User: The target is the ribonuclease VapC, from Bacteria candidate phyla: MSAPRRISRKKKVVVDASVILKWLLDDEESVPQAIALRDESLQTSSALVAPSLWVYEVTNGLVTAAKRDRISPTDVRLAIDDILLIGIQSRTPPVQRVASLAIVHRLAAYDSAYLALAEQENCELWTGDYAFYKTMRAKFPWVKWIGDYPLPKRS
The starting minibinder is: MLEKIAKELLKKQKEVIEKYKSGEIDDDELIFKLAIIFNGLGELMADDDFEFSEEQKEEILDGRIFLAKQMNKNPKRPGRKFPFSSLIEWRASQ

This is the structural model for those sequences.
Amino acid sequence: MSAPRRISRKKKVVVDASVILKWLLDDEESVPQAIALRDESLQTSSALVAPSLWVYEVTNGLVTAAKRDRISPTDVRLAIDDILLIGIQSRTPPVQRVASLAIVHRLAAYDSAYLALAEQENCELWTGDYAFYKTMRAKFPWVKWIGDYPLPKRS
Amino acid sequence: MLEKIAKELLKKQKEVIEKYKSGEIDDDELIFKLAIIFNGLGELMADDDFEFSEEQKEEILDGRIFLAKQMNKNPKRPGRKFPFSSLIEWRASQ
Repeated sequence: MSAPRRISRKKKVVVDASVILKWLLDDEESVPQAIALRDESLQTSSALVAPSLWVYEVTNGLVTAAKRDRISPTDVRLAIDDILLIGIQSRTPPVQRVASLAIVHRLAAYDSAYLALAEQENCELWTGDYAFYKTMRAKFPWVKWIGDYPLPKRS
Repeated sequence: MLEKIAKELLKKQKEVIEKYKSGEIDDDELIFKLAIIFNGLGELMADDDFEFSEEQKEEILDGRIFLAKQMNKNPKRPGRKFPFSSLIEWRASQ
């Protein structure tokens, strides 16, 4: 008789607005990969984490998409309701670290907030921004591109 | 201590669902109350020192799947797929 192997630490990942928007806008790239990441979290009850500003970045992405007729204004409201139900945990990374990363790496402060948070939480950051990924991956090997997220096997 | 909080959140989830099934609360109240509960459960998921039991993980899935089924039937959401809807198909395939 053998006991099942126990996980001693809870898995969590930081996701950015580009990944979250792929759950909400069907015409985005790498939608299956973004859904696979979300679904693994839901299926295993593991945590999705983001800096508190994530909700406004996602809202801006939806509003921009609506202005381009990619989504109706009614569907923007519904998408916001949907994302608030997923249970993404908002955190505030250390502001001095956010500033330092932004200055050193020539990033917007908002992008550096995701780096600082993933560093603080000692977990991976998944992004749909390939240019950001390519720039950051050498110095931050825990920054991952959503296009590389493994898809579940059907059979 | 965190175990007691987890049990209370899951108990409230069950109570909210039963009130909805009985007609005591409507769709808007169901969504609002479950959003609060799901956020509390998410905080426990993010806690480095807490782990849900397998039974509790099943209860979390039950609540998410129930909400997805109600949202898919909601006439105010024609054609829009709710994010938890993939859990319905996944659970059926297990």
Where do they meet?

Reply: The binder's second, third and fourth helices and nearby loops cover a hydrophobic patch formed by the target's L42, L85 and I86. Around it, the target offers acidic D39 and D82, basic K12, R38 and R91, and polar Q43 and Q89. Every structure and binding effect discussed here comes from computation, not experiment. Each candidate is built on the best design so far, the incumbent, and compared with it.

User: What happens if the binder changes from M to E at position 45 and D to E at position 48?

Reply: The pair is predicted to be strongly deleterious. M45, in the second helix, rests against the target's S45, S46 and A47, and glutamate keeps only S45 of these. In the following loop, E48 retains the salt bridge to target K12 and adds hydrogen bonds along target S8 to K10. Those gains may not repay the lost packing and the broken salt bridge between binder E43 and target R91.

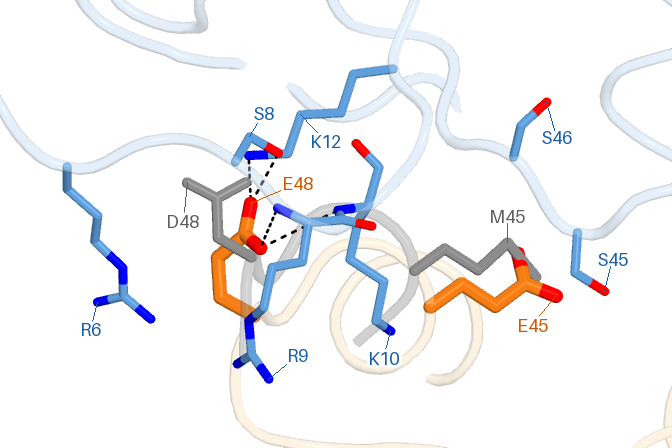
D to E at position 48 and M to E at position 45 near target S8 to K10, K12 and S45, with old side chains gray, new ones orange and target residues blue. Only one of the repeated predictions is pictured each time, with dashes for its possible hydrogen bonds; some don't hold up in repeat predictions, and the text doesn't count them.

User: How about F to L at position 50, R to F at position 77 and R to L at position 80?

Reply: These loop mutations are predicted to be strongly deleterious, and the complex cannot be modelled reliably. Binder F50 has no lasting target contact, but both arginines form salt bridges with target D82. Hydrophobic side chains cannot pair with that charge, which is a plausible cause.

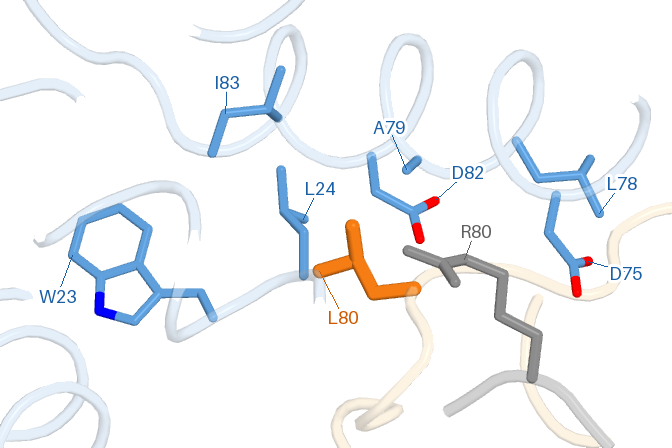
R to L at position 80, laid onto the earlier design's pose, near target L78, A79 and D82.

User: And E to R at position 51 with F to R at position 84?

Reply: The prediction is strongly deleterious. Loop position 51 stays clear of the target either way. F84, in the fourth helix, covers the target's L42 and I86, whereas arginine turns toward target D26 and I35. It finds a salt bridge there, but vacating the hydrophobic patch probably costs more.

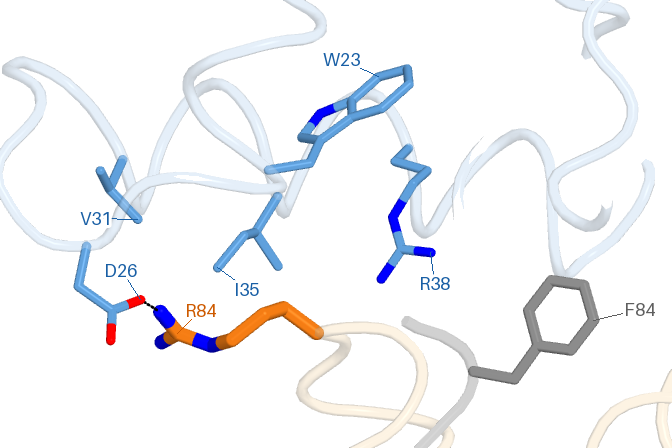
F to R at position 84 near target D26, I35 and R38, with the old binder laid onto the new pose.

User: What about D to W at position 47 and I to S at position 60?

Reply: This candidate is predicted to be strongly deleterious. W47, in the loop, gains only a backbone hydrogen bond to target K11. Serine gives up I60's faint contact with target S45, and nearby binder R64 loses its hydrogen bond to the backbone of target L42. A small polar residue may support the third helix less well.

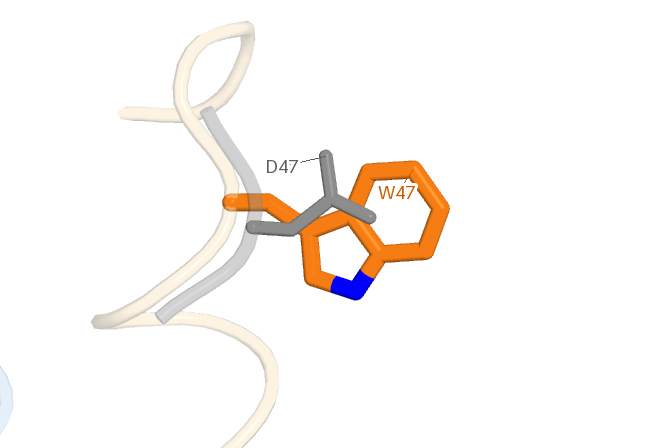
D to W at position 47, with no target residue close enough to draw.

User: What comes of N to R at position 72 and S to D at position 85?

Reply: Together they are predicted to be beneficial, so this candidate becomes the incumbent and both mutations carry forward. Neither position, in the third and fourth helices respectively, holds a contact with the target before or after, and binder R80 even loses touch with target A79. The contacts do not explain the gain.

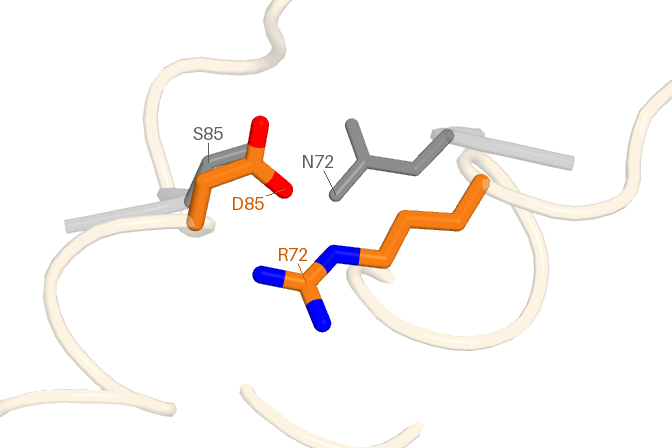
N to R at position 72 and S to D at position 85, with no target residue close enough to draw.

User: What do M to N at position 1 and M to L at position 45 do?

Reply: They are predicted to be neutral, and neither is kept. The binder's first residue lies away from the interface. L45 preserves the backbone hydrogen bond to target K11 and the contact with target S45, while letting go of S46 and A47. Those particular contacts seem dispensable when the side chain stays hydrophobic.

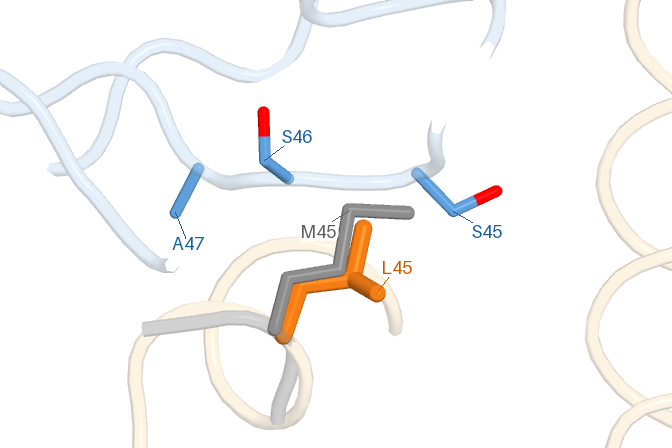
M to L at position 45 beside target S45, S46 and A47.

User: How does I to E at position 31 fare with K to R at position 57?

Reply: The combination is predicted to be deleterious. E31, in the second helix, still meets target L85 but brings a negative charge close to target D81, a likely penalty. R57, in the third helix, adds contact with target S45 yet remains, like lysine, near the positive target R9. Binder R80 also loses the salt bridge it makes with target D75 in the incumbent.

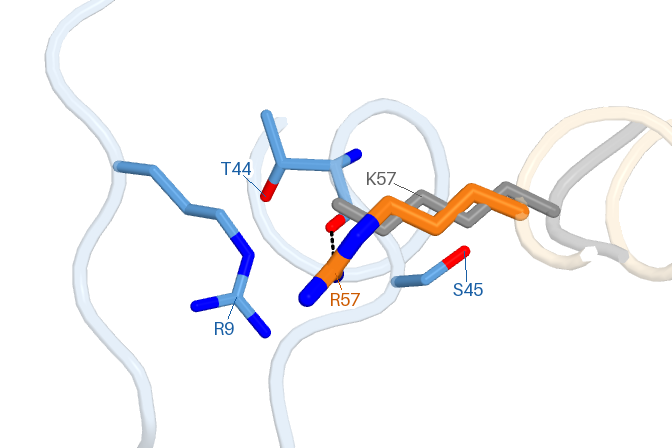
K to R at position 57 near target R9, T44 and S45.

User: Suppose we take A to P at position 35, L to A at position 61 and K to R at position 81?

Reply: That set is predicted to be strongly deleterious. P35 still touches target L85, but proline tends to distort a helix, and neighboring binder I31 loses that same leucine. Alanine in the third helix is too short to reach target Q43 as L61 does. Loop position 81 only grazes target D82 either way, so the helix mutations are the likelier causes.

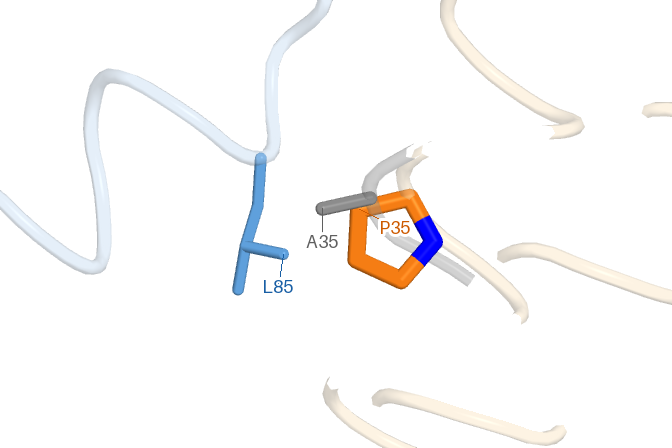
A to P at position 35 beside target L85.

User: What about A to E at position 46 and D to Y at position 47?

Reply: A strongly deleterious effect is predicted. At the end of the second helix, E46 trades a backbone hydrogen bond with target K12 for contact with target Q89 and a salt bridge to R91. Y47 loses its backbone bond to target K11 and just brushes K10. Binder D48 also parts from target K12, suggesting that the larger residues displace this loop.

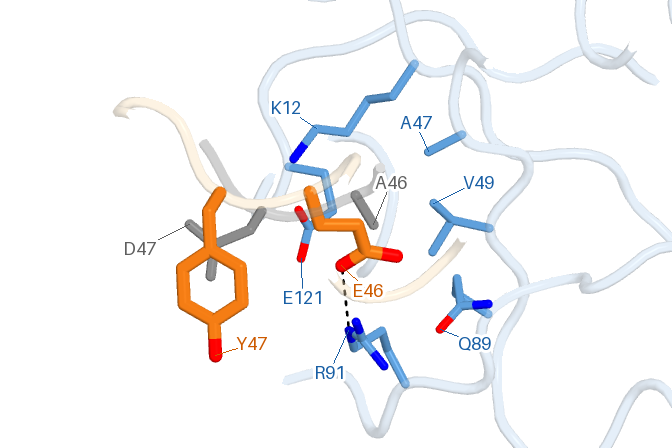
A to E at position 46 and D to Y at position 47 near target K12, Q89 and R91.

User: And I to Y at position 31 with E to D at position 43?

Reply: These are predicted to be deleterious. Y31 keeps target L85 and adds hydrogen bonds to target D82 and the backbone of D81. Further along the second helix, the shorter D43 keeps the salt bridge to target R91 but loses the backbone hydrogen bond to target Q89. That loss may outweigh tyrosine's new bonds, though the two mutations cannot be separated.

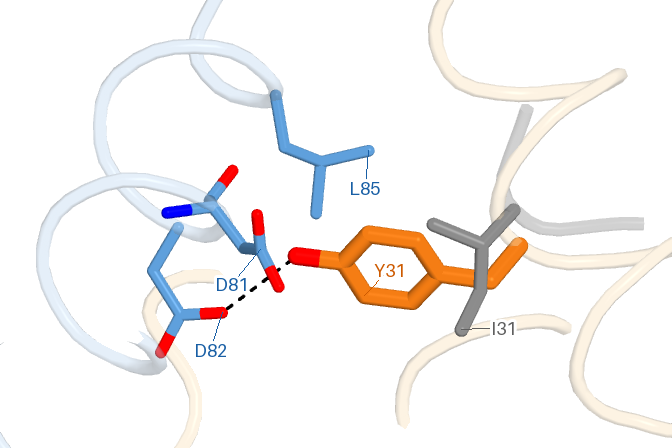
I to Y at position 31 beside target D81, D82 and L85.

User: How do A to D at position 46, F to M at position 82 and W to Y at position 90 compare?

Reply: As a group, they are predicted to be deleterious. D46 forms salt bridges with the target's K12 and R91 but sits near its negative E121. In the loop, methionine only skims target D82 and L85, where the phenylalanine ring fits closely. Y90, in the fourth helix, keeps tryptophan's contact with target Q43. Repulsion and looser packing could each contribute.

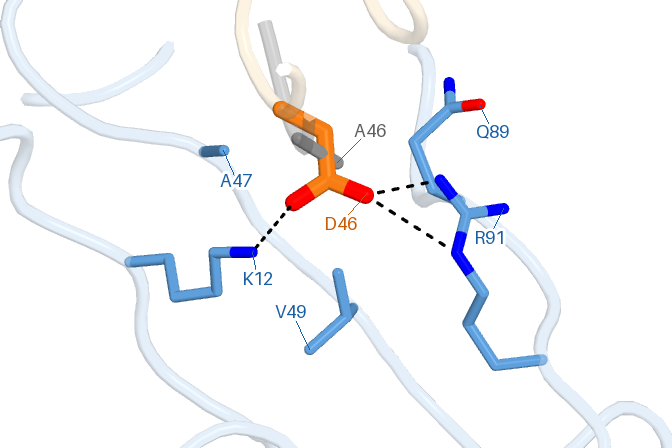
A to D at position 46 near target K12, A47 and R91.

User: What follows from F to Y at position 50 and W to Q at position 90?

Reply: The predicted effect is deleterious. The backbone hydrogen bond at binder position 50 moves from target K11 to K10. Q90 hydrogen bonds to target Q43 instead of lying against it, and an exposed polar bond may be worth less than tryptophan's broad surface. Binder I31 also slips off target L85.

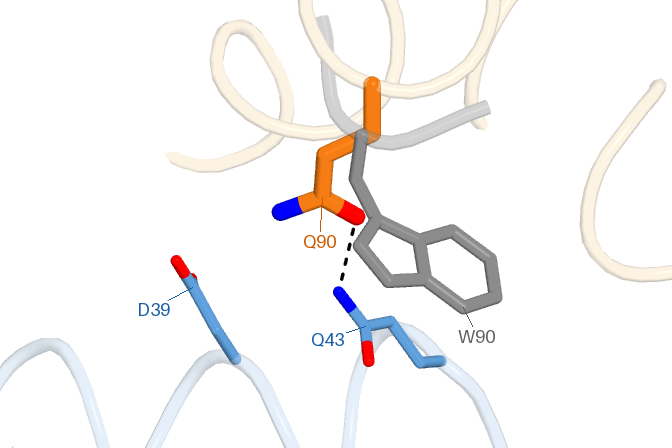
W to Q at position 90 near target D39 and Q43.

User: What about L to F at position 61 and R to L at position 64?

Reply: Both together are predicted to be strongly deleterious. F61 moves from target Q43 to L42, and L64 touches target L85 as well as L42. However, the binder shifts, N39 loses its hydrogen bonds to target Q89, and I31 leaves target L85. Making this face of the third helix more hydrophobic seems to pull the second helix out of place.

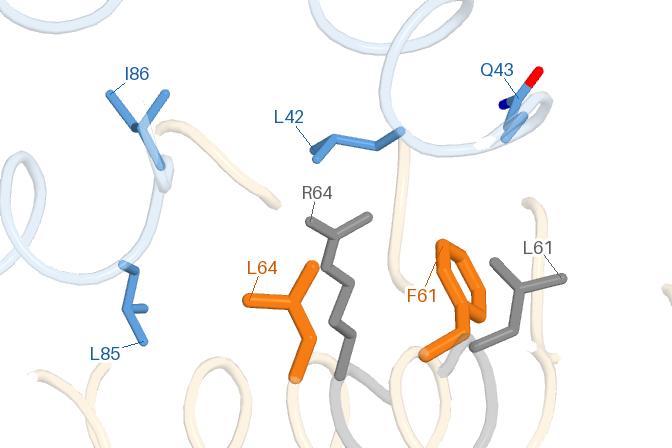
R to L at position 64 and L to F at position 61 near target L42, Q43 and L85.

User: And I to M at position 31 with M to R at position 45?

Reply: This pairing is predicted to be deleterious. M31 still meets target L85, and R45 keeps methionine's contacts with target K11 and S45 to A47. The backbone hydrogen bonds from binder A46 and D47 to the target's K12 and K11 disappear, perhaps because a positive charge sits poorly beside those lysines.

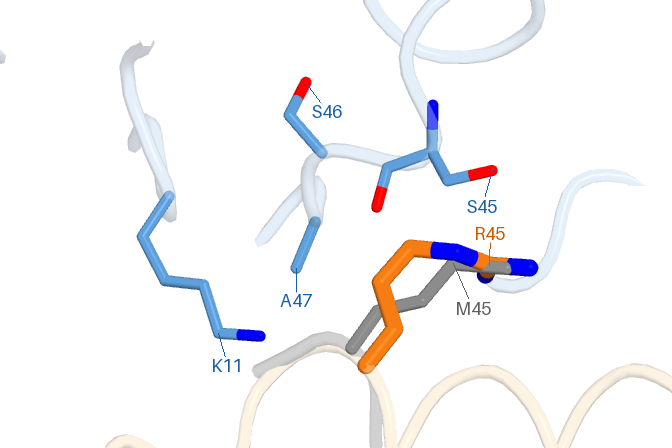
M to R at position 45 near target K11, S45, S46 and A47.

User: What is expected from L to M at position 34 and I to L at position 65?

Reply: They are predicted to be deleterious. Position 34, in the second helix, only grazes target L85 with either residue, and position 65, in the third, makes no lasting target contact. The interface offers no explanation, though the binder's own packing might be disturbed.

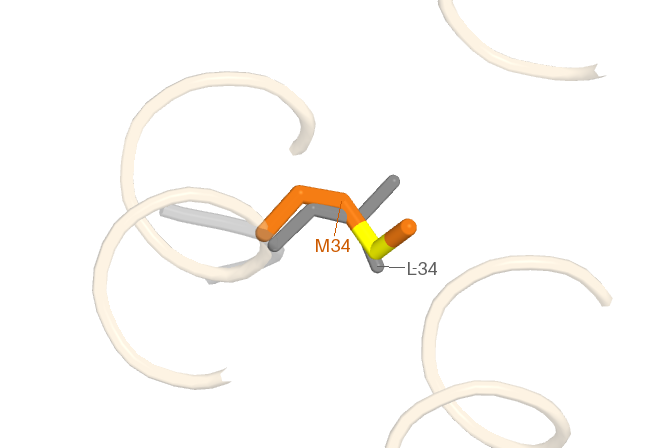
L to M at position 34, with no target residue close enough to draw.

User: How about N to V at position 39, A to V at position 46 and R to Q at position 80?

Reply: The trio is predicted to be strongly deleterious. V39, in the second helix, loses asparagine's hydrogen bonds to target Q89. Q80 forfeits the salt bridges to target D75 and D82, while binder R77 switches from D82 to D75. V46 adds contacts with the target's A47, Q89 and R91, apparently too little to replace those polar links.

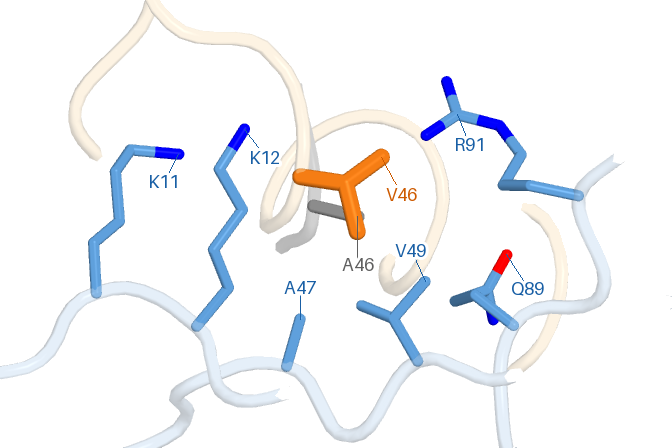
A to V at position 46 near target K12, A47, Q89 and R91.

User: What about M to N at position 1, K to Q at position 12 and L to I at position 61?

Reply: This candidate is predicted to be beneficial and becomes the incumbent, with all three mutations kept. Binder positions 1 and 12, the latter in the first helix, stay off the target. I61 keeps target Q43 and also reaches T44, while binder F84 gains contact with target L85. A snugger fit from isoleucine is plausible, but no candidate tests it alone.

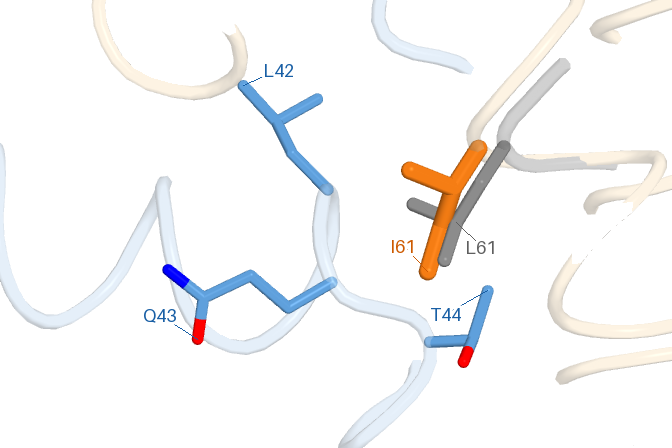
L to I at position 61 beside target L42, Q43 and T44.

User: Which design is best overall?

Reply: The latest incumbent is predicted to be strongly beneficial relative to the start, with a confidently modelled interface. It carries M to N at position 1, K to Q at position 12, L to I at position 61, N to R at position 72 and S to D at position 85.
Its sequence is: NLEKIAKELLKQQKEVIEKYKSGEIDDDELIFKLAIIFNGLGELMADDDFEFSEEQKEEIIDGRIFLAKQMRKNPKRPGRKFPFDSLIEWRASQ

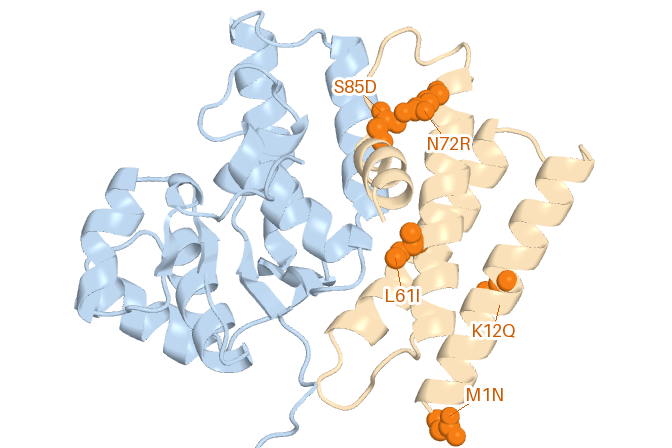
The whole final complex, with the target pale blue, the binder pale orange and side chains that differ from the start as orange spheres.

User: So what does this target want from a binder?

Reply: The predictions favor hydrophobic cover for the target's L42, L85 and I86, supplied by binder I31, A35, F38, L67, F82, F84 and L87. Beside that patch, they favor a medium aliphatic residue at binder position 61 and tryptophan at 90, both against target Q43, with methionine or leucine at 45.

Around the rim, the favored designs keep binder R77 and R80 paired with the target's D82 and D75, N39 and E43 hydrogen bonded to target Q89, D48 paired with target K12, and R64 beside target L42. Binder position 46 stays small, apparently letting the adjoining loop lie along target K10 to K12.

The predictions disfavor candidates with charge at binder positions 31, 45 or 84, proline at 35, aromatic bulk at 47 or 61, or the rim arginines removed. Since mutations come in groups, these preferences are inferences, but extra contacts repeatedly fail to help when established ones are lost.